The target is an IS66 insertion sequence family accessory protein.

Target sequence: MLGQGGPVKVYVATRPVDFRKGIDGLALAVQEMFGLDPFCGAVFVFRAKRADRIKILVWDQTGMVLVHKRLEGGKFVWPQVRDGVMRLSSAQLAALFEGLDWRLVRPERVRRPLVAG

Starting minibinder: GRRVRYEFTIKIREDDDGKGYTIPVEDLNPLPPPESLTFKIRAKSAEEALRRAAYILALLFYGVADPDSISYEFDGNRLILDVEV

All the structures and effects here come from computation, not from experiment.

Here's what F39G with A65R does to this binder: it sharply lowers predicted affinity. In the starting design, our parent, Phe39 on strand 3 rests against target Val67, while loop residue Ala65 only grazes target Leu2 and Gly3. The variant has no reliable bound model. Glycine removes the ring and is a poor strand former, making it the likelier culprit, but the two swaps aren't separated.

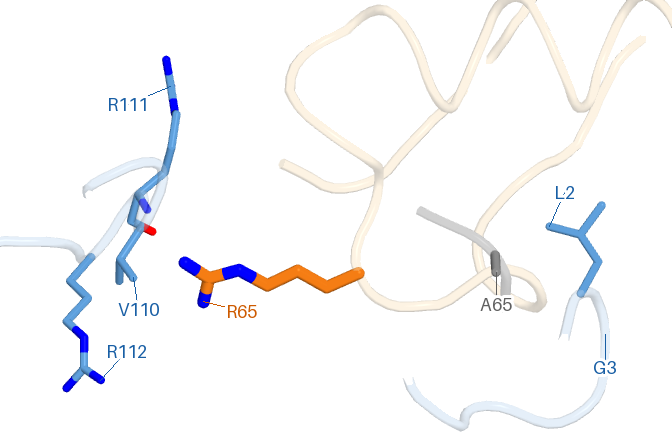
A65R laid onto the parent's pose near target Leu2, Gly3 and Arg111, with the old side chain gray, the new one orange and target residues blue. In every panel, a dashed line is a polar contact in that particular model; the text goes by what most predictions agree on, which may be fewer bonds.

On this prediction, L59F would make binding stronger. Leu59, on the binder's helix 1, reaches only target Leu2. Phenylalanine keeps that contact and adds target Val8, Val10, Val43, Ser90 and Leu93, so the larger ring seems to fill a mostly hydrophobic pocket that leucine leaves partly empty. Elsewhere, binder Glu35 picks up target Leu71 and binder Ala65 settles against target Leu2, while binder Ile56 leaves target Val65. This variant becomes the parent.

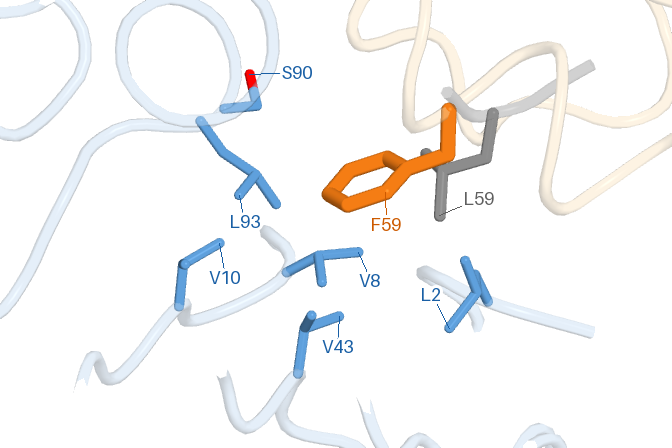
L59F with target Leu2, Val8, Val10, Val43, Ser90 and Leu93.

In silico, Y55G with G63T should greatly lower affinity for the target. The parent's Tyr55 lies against target Met1, and its loop residue Gly63 just brushes target Ser90. No convincing complex emerges. Glycine at 55 gives up a ring and may destabilize helix 1, while threonine at 63 may strain the loop, so either could be responsible.

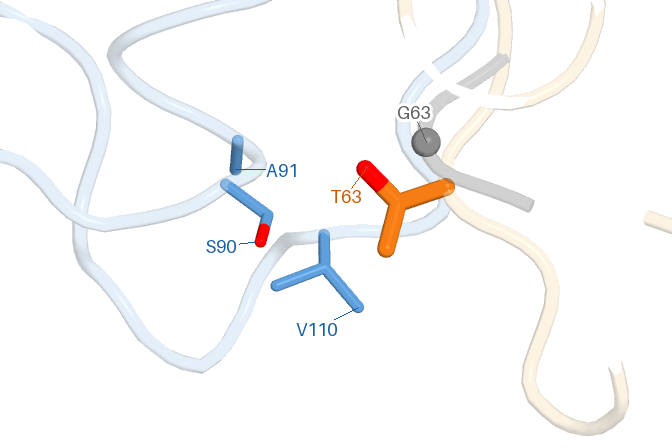
G63T with target Ser90, Ala91 and Val110.

Against the parent, L60R likely loses on predicted binding, and by a lot. Leu60 on helix 1 sits among target Ile56, Val67, Leu93 and Phe97. With arginine there, the binder can't be placed reliably, presumably because burying a charge among these nonpolar side chains costs too much.

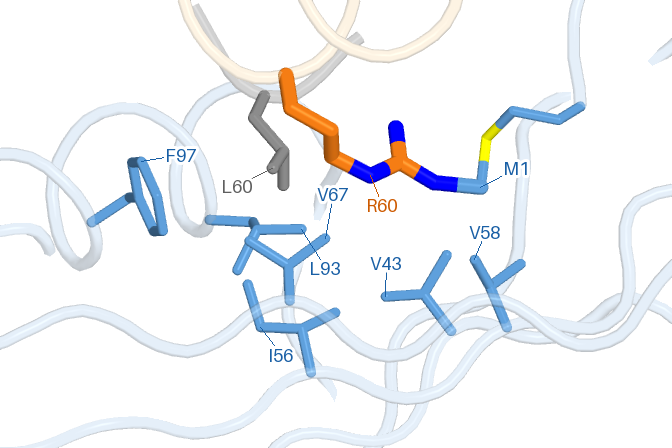
L60R with target Ile56, Val67, Leu93 and Phe97.

P33I with F39N, compared with the parent, produces much looser modelled binding. The parent's loop residue Pro33 touches target Gly73, and its Phe39 covers target Val67. The variant's contacts are too uncertain to read. A small polar amide looks like a poor substitute for a ring against valine, though this pair alone can't assign blame.

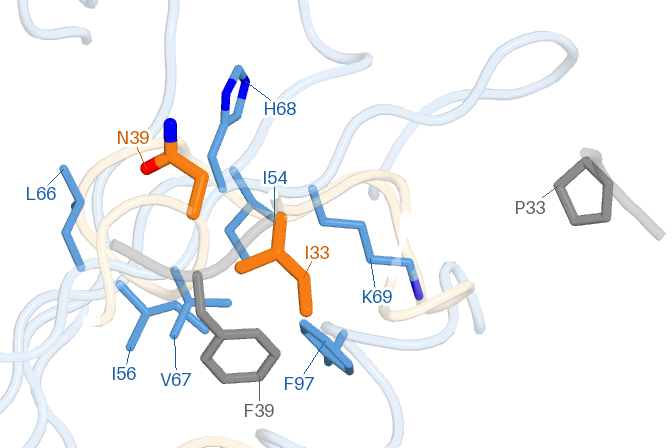
P33I and F39N laid onto the parent's pose, with target Val67, His68, Lys69 and Phe97.

Here's what L37E, F39Y and I41V do together: they cut predicted affinity steeply. In the parent, Leu37 meets target Lys69 and Phe97, Phe39 meets target Val67, and Ile41 meets target Val65, forming one hydrophobic face of strand 3. The swaps add a charge and a hydroxyl to that face and shorten a side chain. Any of these could explain why no dependable pose remains.

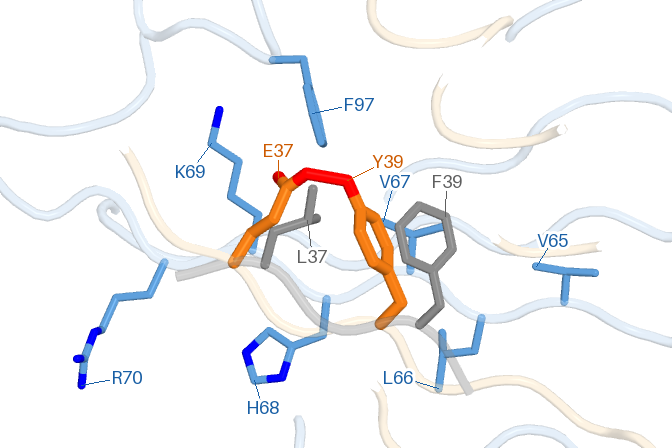
L37E and F39Y with target Val65, Val67, Lys69 and Phe97.

On this prediction, P34R with L37D would make binding far weaker. The parent's Pro34 shares a backbone hydrogen bond with target Glu72, and replacing it may loosen the loop. Aspartate at 37 could in principle pair with target Lys69, but it is a poor partner for target Phe97. Without a trustworthy bound model, both explanations stay open.

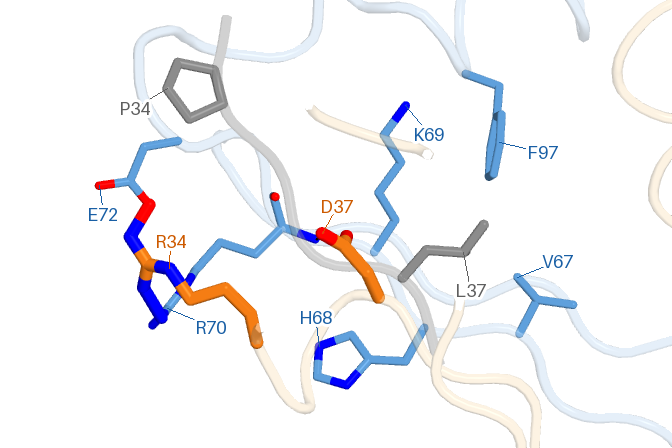
L37D and P34R with target Lys69, Arg70, Glu72 and Phe97.

In silico, R52E, L60Y and F61N together should lower affinity severely. The parent's Arg52 forms a salt bridge with target Asp60 and hydrogen bonds with target Thr62 and the Gly63 backbone, so glutamate would put acid beside acid. Tyrosine may crowd the space binder Leu60 occupies, and asparagine removes binder Phe61's ring from target Phe97 and Glu98. The complex becomes uncertain, with no single swap isolated.

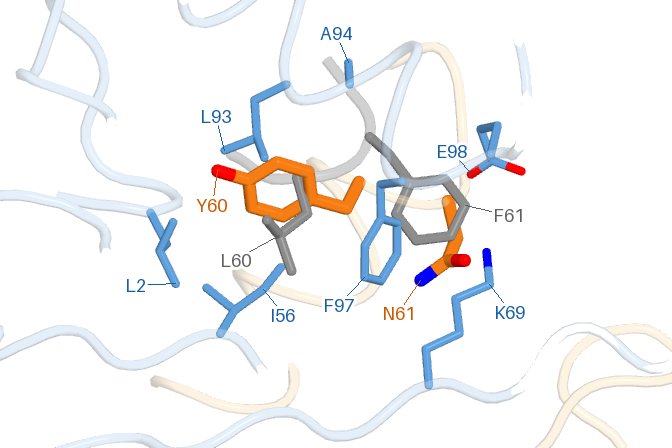
L60Y and F61N with target Ile56, Leu93, Phe97 and Glu98.

Against the parent, P33I with F61Y is predicted to win on binding by a wide margin. Binder position 33 trades target Gly73 for Leu71, plausibly a better hydrophobic match. Tyr61 keeps the old ring's contacts with target Phe97 and Glu98. Binder Pro34 also closes on target Glu72 and binder Lys40 on target Ile23, while binder Arg52 exchanges its hydrogen bond to target Thr62 for simple packing. The credit can't be divided, and both swaps enter the new parent.

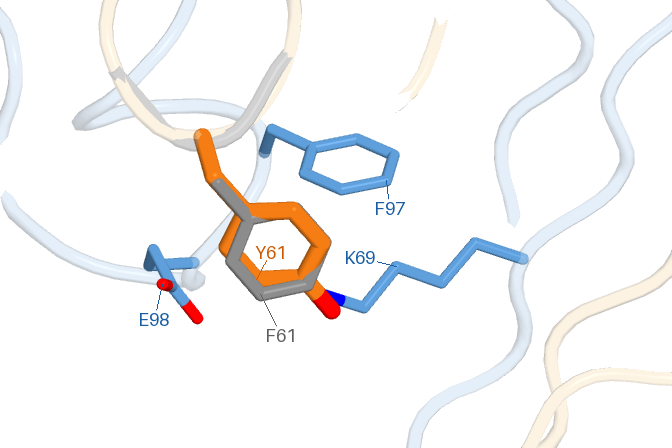
F61Y with target Lys69, Phe97 and Glu98.

E35S, compared with this parent, produces roughly equivalent computed binding. Glu35 on strand 3 forms a salt bridge with target Lys69 but also sits near the like charge of target Glu98. Serine loses both effects while touching target Lys69 and Leu71, so the changes may cancel. The parent keeps Glu35.

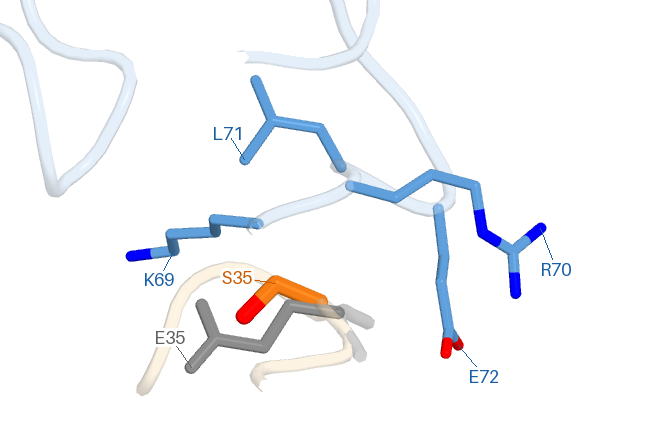
E35S with target Lys69, Arg70, Leu71 and Glu72.

Here's what K40H does to this binder: it leaves predicted affinity about unchanged. The side chain moves from target Ile23 to Leu66, and the backbone hydrogen bond with target Leu66 persists. That looks like an even trade, and the parent stays as it is.

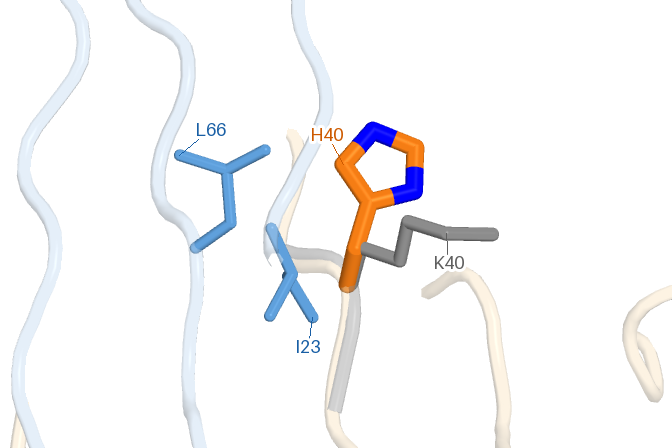
K40H with target Ile23 and Leu66.

On this prediction, P34I with R42H would make little difference to binding. Binder Ile34 keeps proline's contacts with target Glu72. Binder His42 loses the salt bridge to target Asp24, but still touches target Ile23 and now leans on target Met64, whose backbone it continues to bond. The salt bridge therefore seems dispensable here. Neither swap is kept.

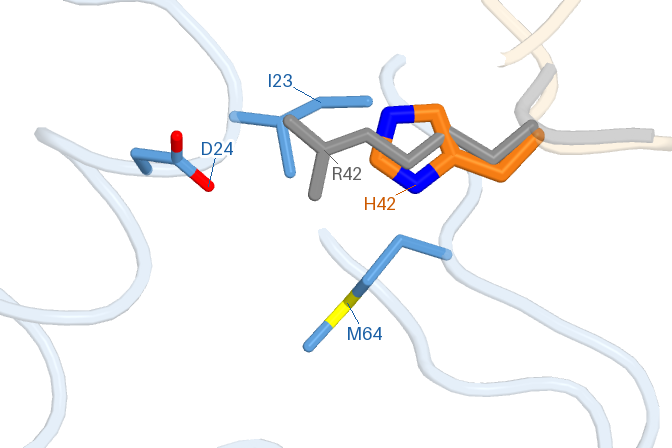
R42H with target Ile23, Asp24 and Met64.

In silico, Y55F should not appreciably alter affinity. Either ring lies against target Met1, suggesting that the hydroxyl contributes little. The parent retains Tyr55.

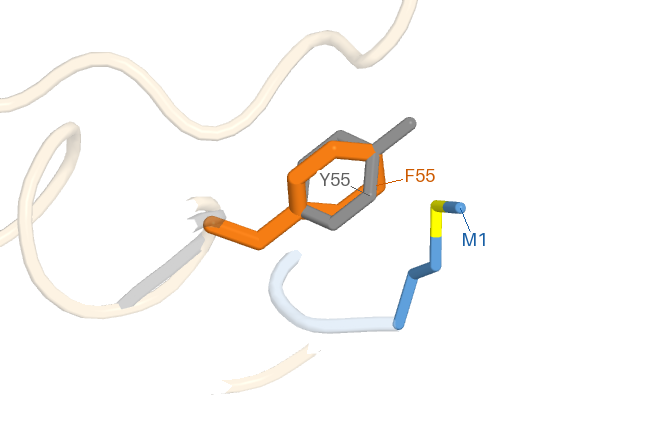
Y55F with target Met1.

Against the parent, K40I likely ties on predicted binding. Like histidine, isoleucine leaves target Ile23 for Leu66 and preserves the backbone hydrogen bond. With such different side chains faring alike, the backbone appears to matter most here. The swap isn't carried forward.

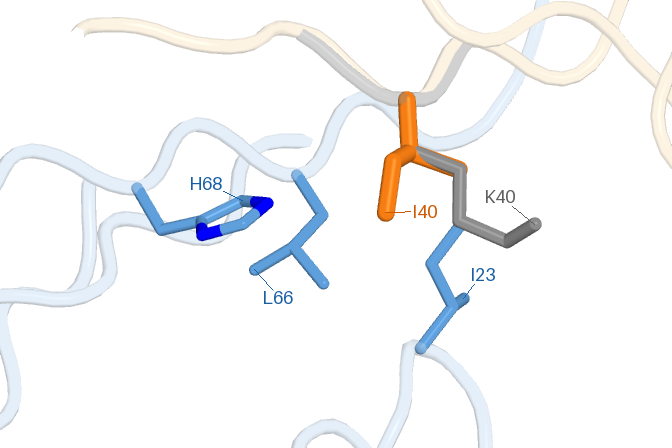
K40I with target Ile23, Leu66 and His68.

Y6R, L31S and K40H together, compared with the parent, produce tighter modelled binding. Tyr6 on strand 1 has no consistent target contact, whereas arginine forms a salt bridge with target Glu98. Loop residue Ser31 drops leucine's faint contact with that glutamate, and binder His40 again meets target Leu66. Binder Asp27 replaces Glu35 as the acid near target Glu98. Since K40H alone ties, the salt bridge is an appealing explanation, but Y6R isn't tested alone. All three swaps join the parent.

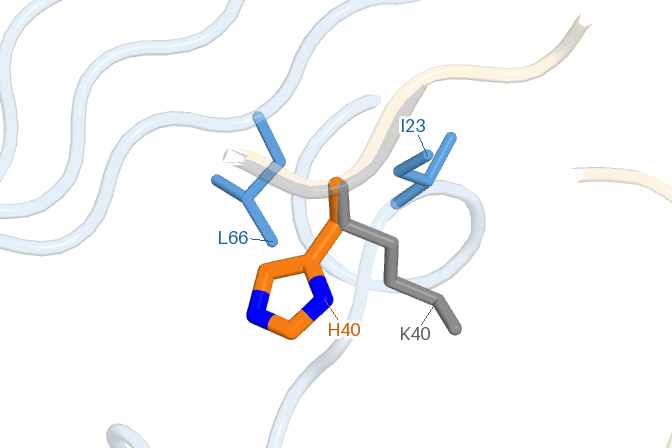
K40H with target Ile23 and Leu66.

Here's what L37M with I56V does: it keeps expected affinity about level. Binder Met37 retains target Lys69 and Phe97 and adds Val67, while binder position 56 on helix 1 switches from target Leu2 to Val65. Both stay hydrophobic, which probably explains the tolerance, but the added contact brings no clear gain. The parent is unchanged.

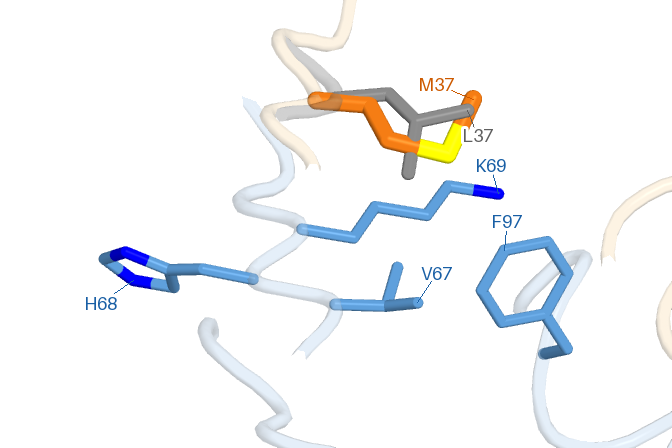
L37M with target Val67, His68, Lys69 and Phe97.

On this prediction, F39N alone would make binding much weaker. The binder loses its ring against target Val67 and no longer has a well-defined pose. This isolates position 39: nonpolar cover seems necessary there, and losing it could account for the earlier result of P33I with F39N.

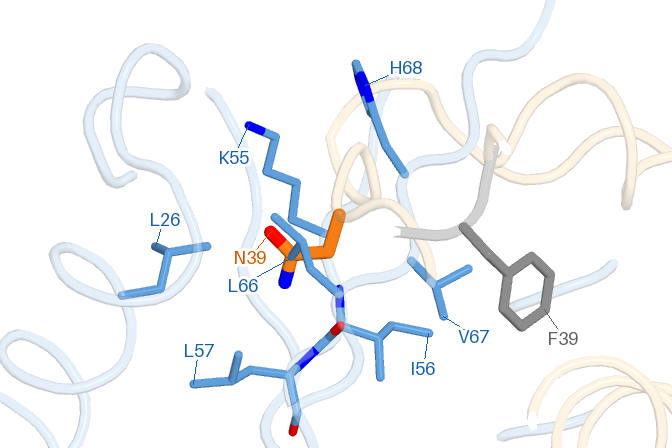
F39N laid onto the parent's pose, with target Ile56, Leu66, Val67 and His68.

In silico, P34A should leave affinity much the same. Alanine preserves both the backbone hydrogen bond and the packing with target Glu72, so the proline ring appears unnecessary. The parent keeps Pro34.

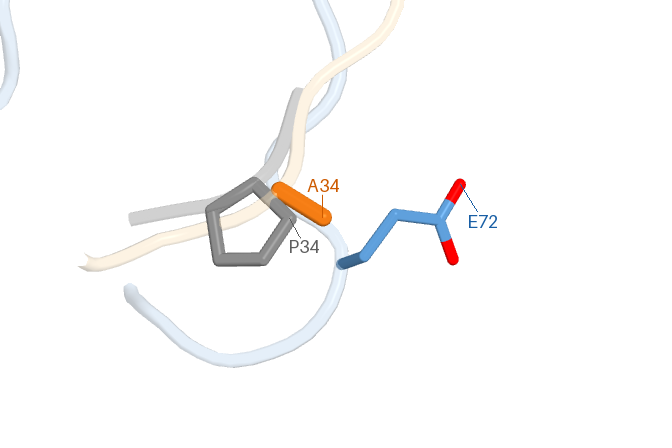
P34A with target Glu72.

Against the parent, F39H with E48T is expected to lose heavily on binding. The parent's Glu48, on helix 1, only skims target Thr62, whereas its Phe39 sits on target Val67. No reliable complex is found. The more polar histidine ring is the likelier cause, in keeping with F39N, though threonine could also weaken the helix.

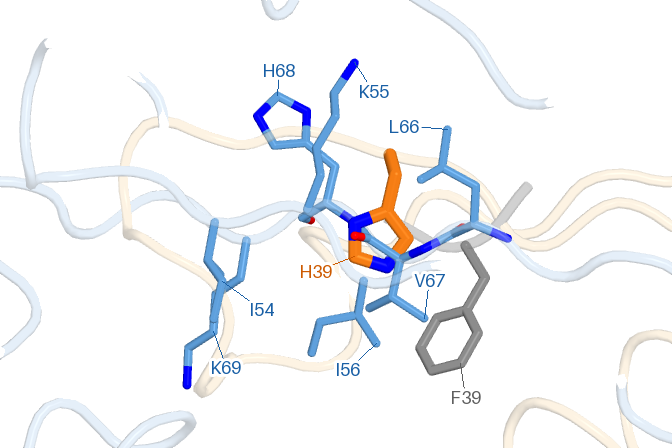
F39H laid onto the parent's pose, with target Ile56, Leu66, Val67 and His68.

The best design overall carries Y6R, L31S, P33I, K40H, L59F and F61Y. It is predicted to bind far better than the start, with a confidently modelled interface.

Its sequence: GRRVRREFTIKIREDDDGKGYTIPVEDLNPSPIPESLTFHIRAKSAEEALRRAAYILAFLYYGVADPDSISYEFDGNRLILDVEV

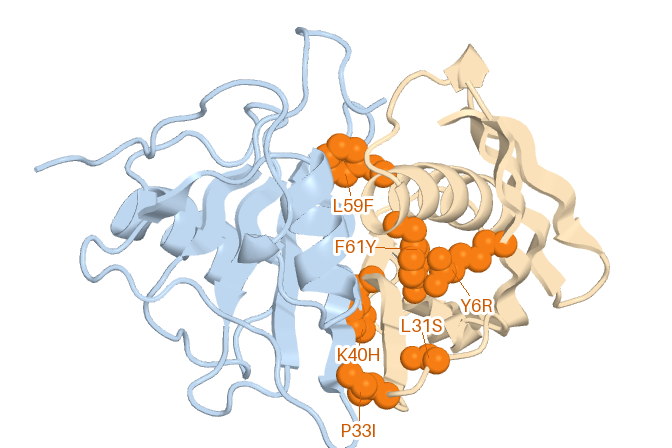
The whole final complex, with the target pale blue, the binder pale orange and side chains that differ from the start as orange spheres.

For this target, the predictions favor a binder strand whose backbone pairs with target Met64, Leu66, His68 and Arg70. Its side chains at 37, 39 and 41 should be hydrophobic, with leucine or methionine at 37 and phenylalanine at 39. On the binder's helix, they favor phenylalanine at 59 for the pocket around target Val8, Val10 and Val43, leucine at 60, and an aromatic ring at 61 against target Phe97.

Around that core, the favored design has Ile33 against target Leu71, Arg52 against target Asp60 and Arg6 against target Glu98, although none is tested alone. Binder positions 34, 35, 40 and 42 tolerate some variation, and 55 takes tyrosine or phenylalanine. The clearest things to avoid are a small polar residue at 39 and arginine at 60, followed, on evidence from combined swaps, by acids at 37 and other replacements for Phe39.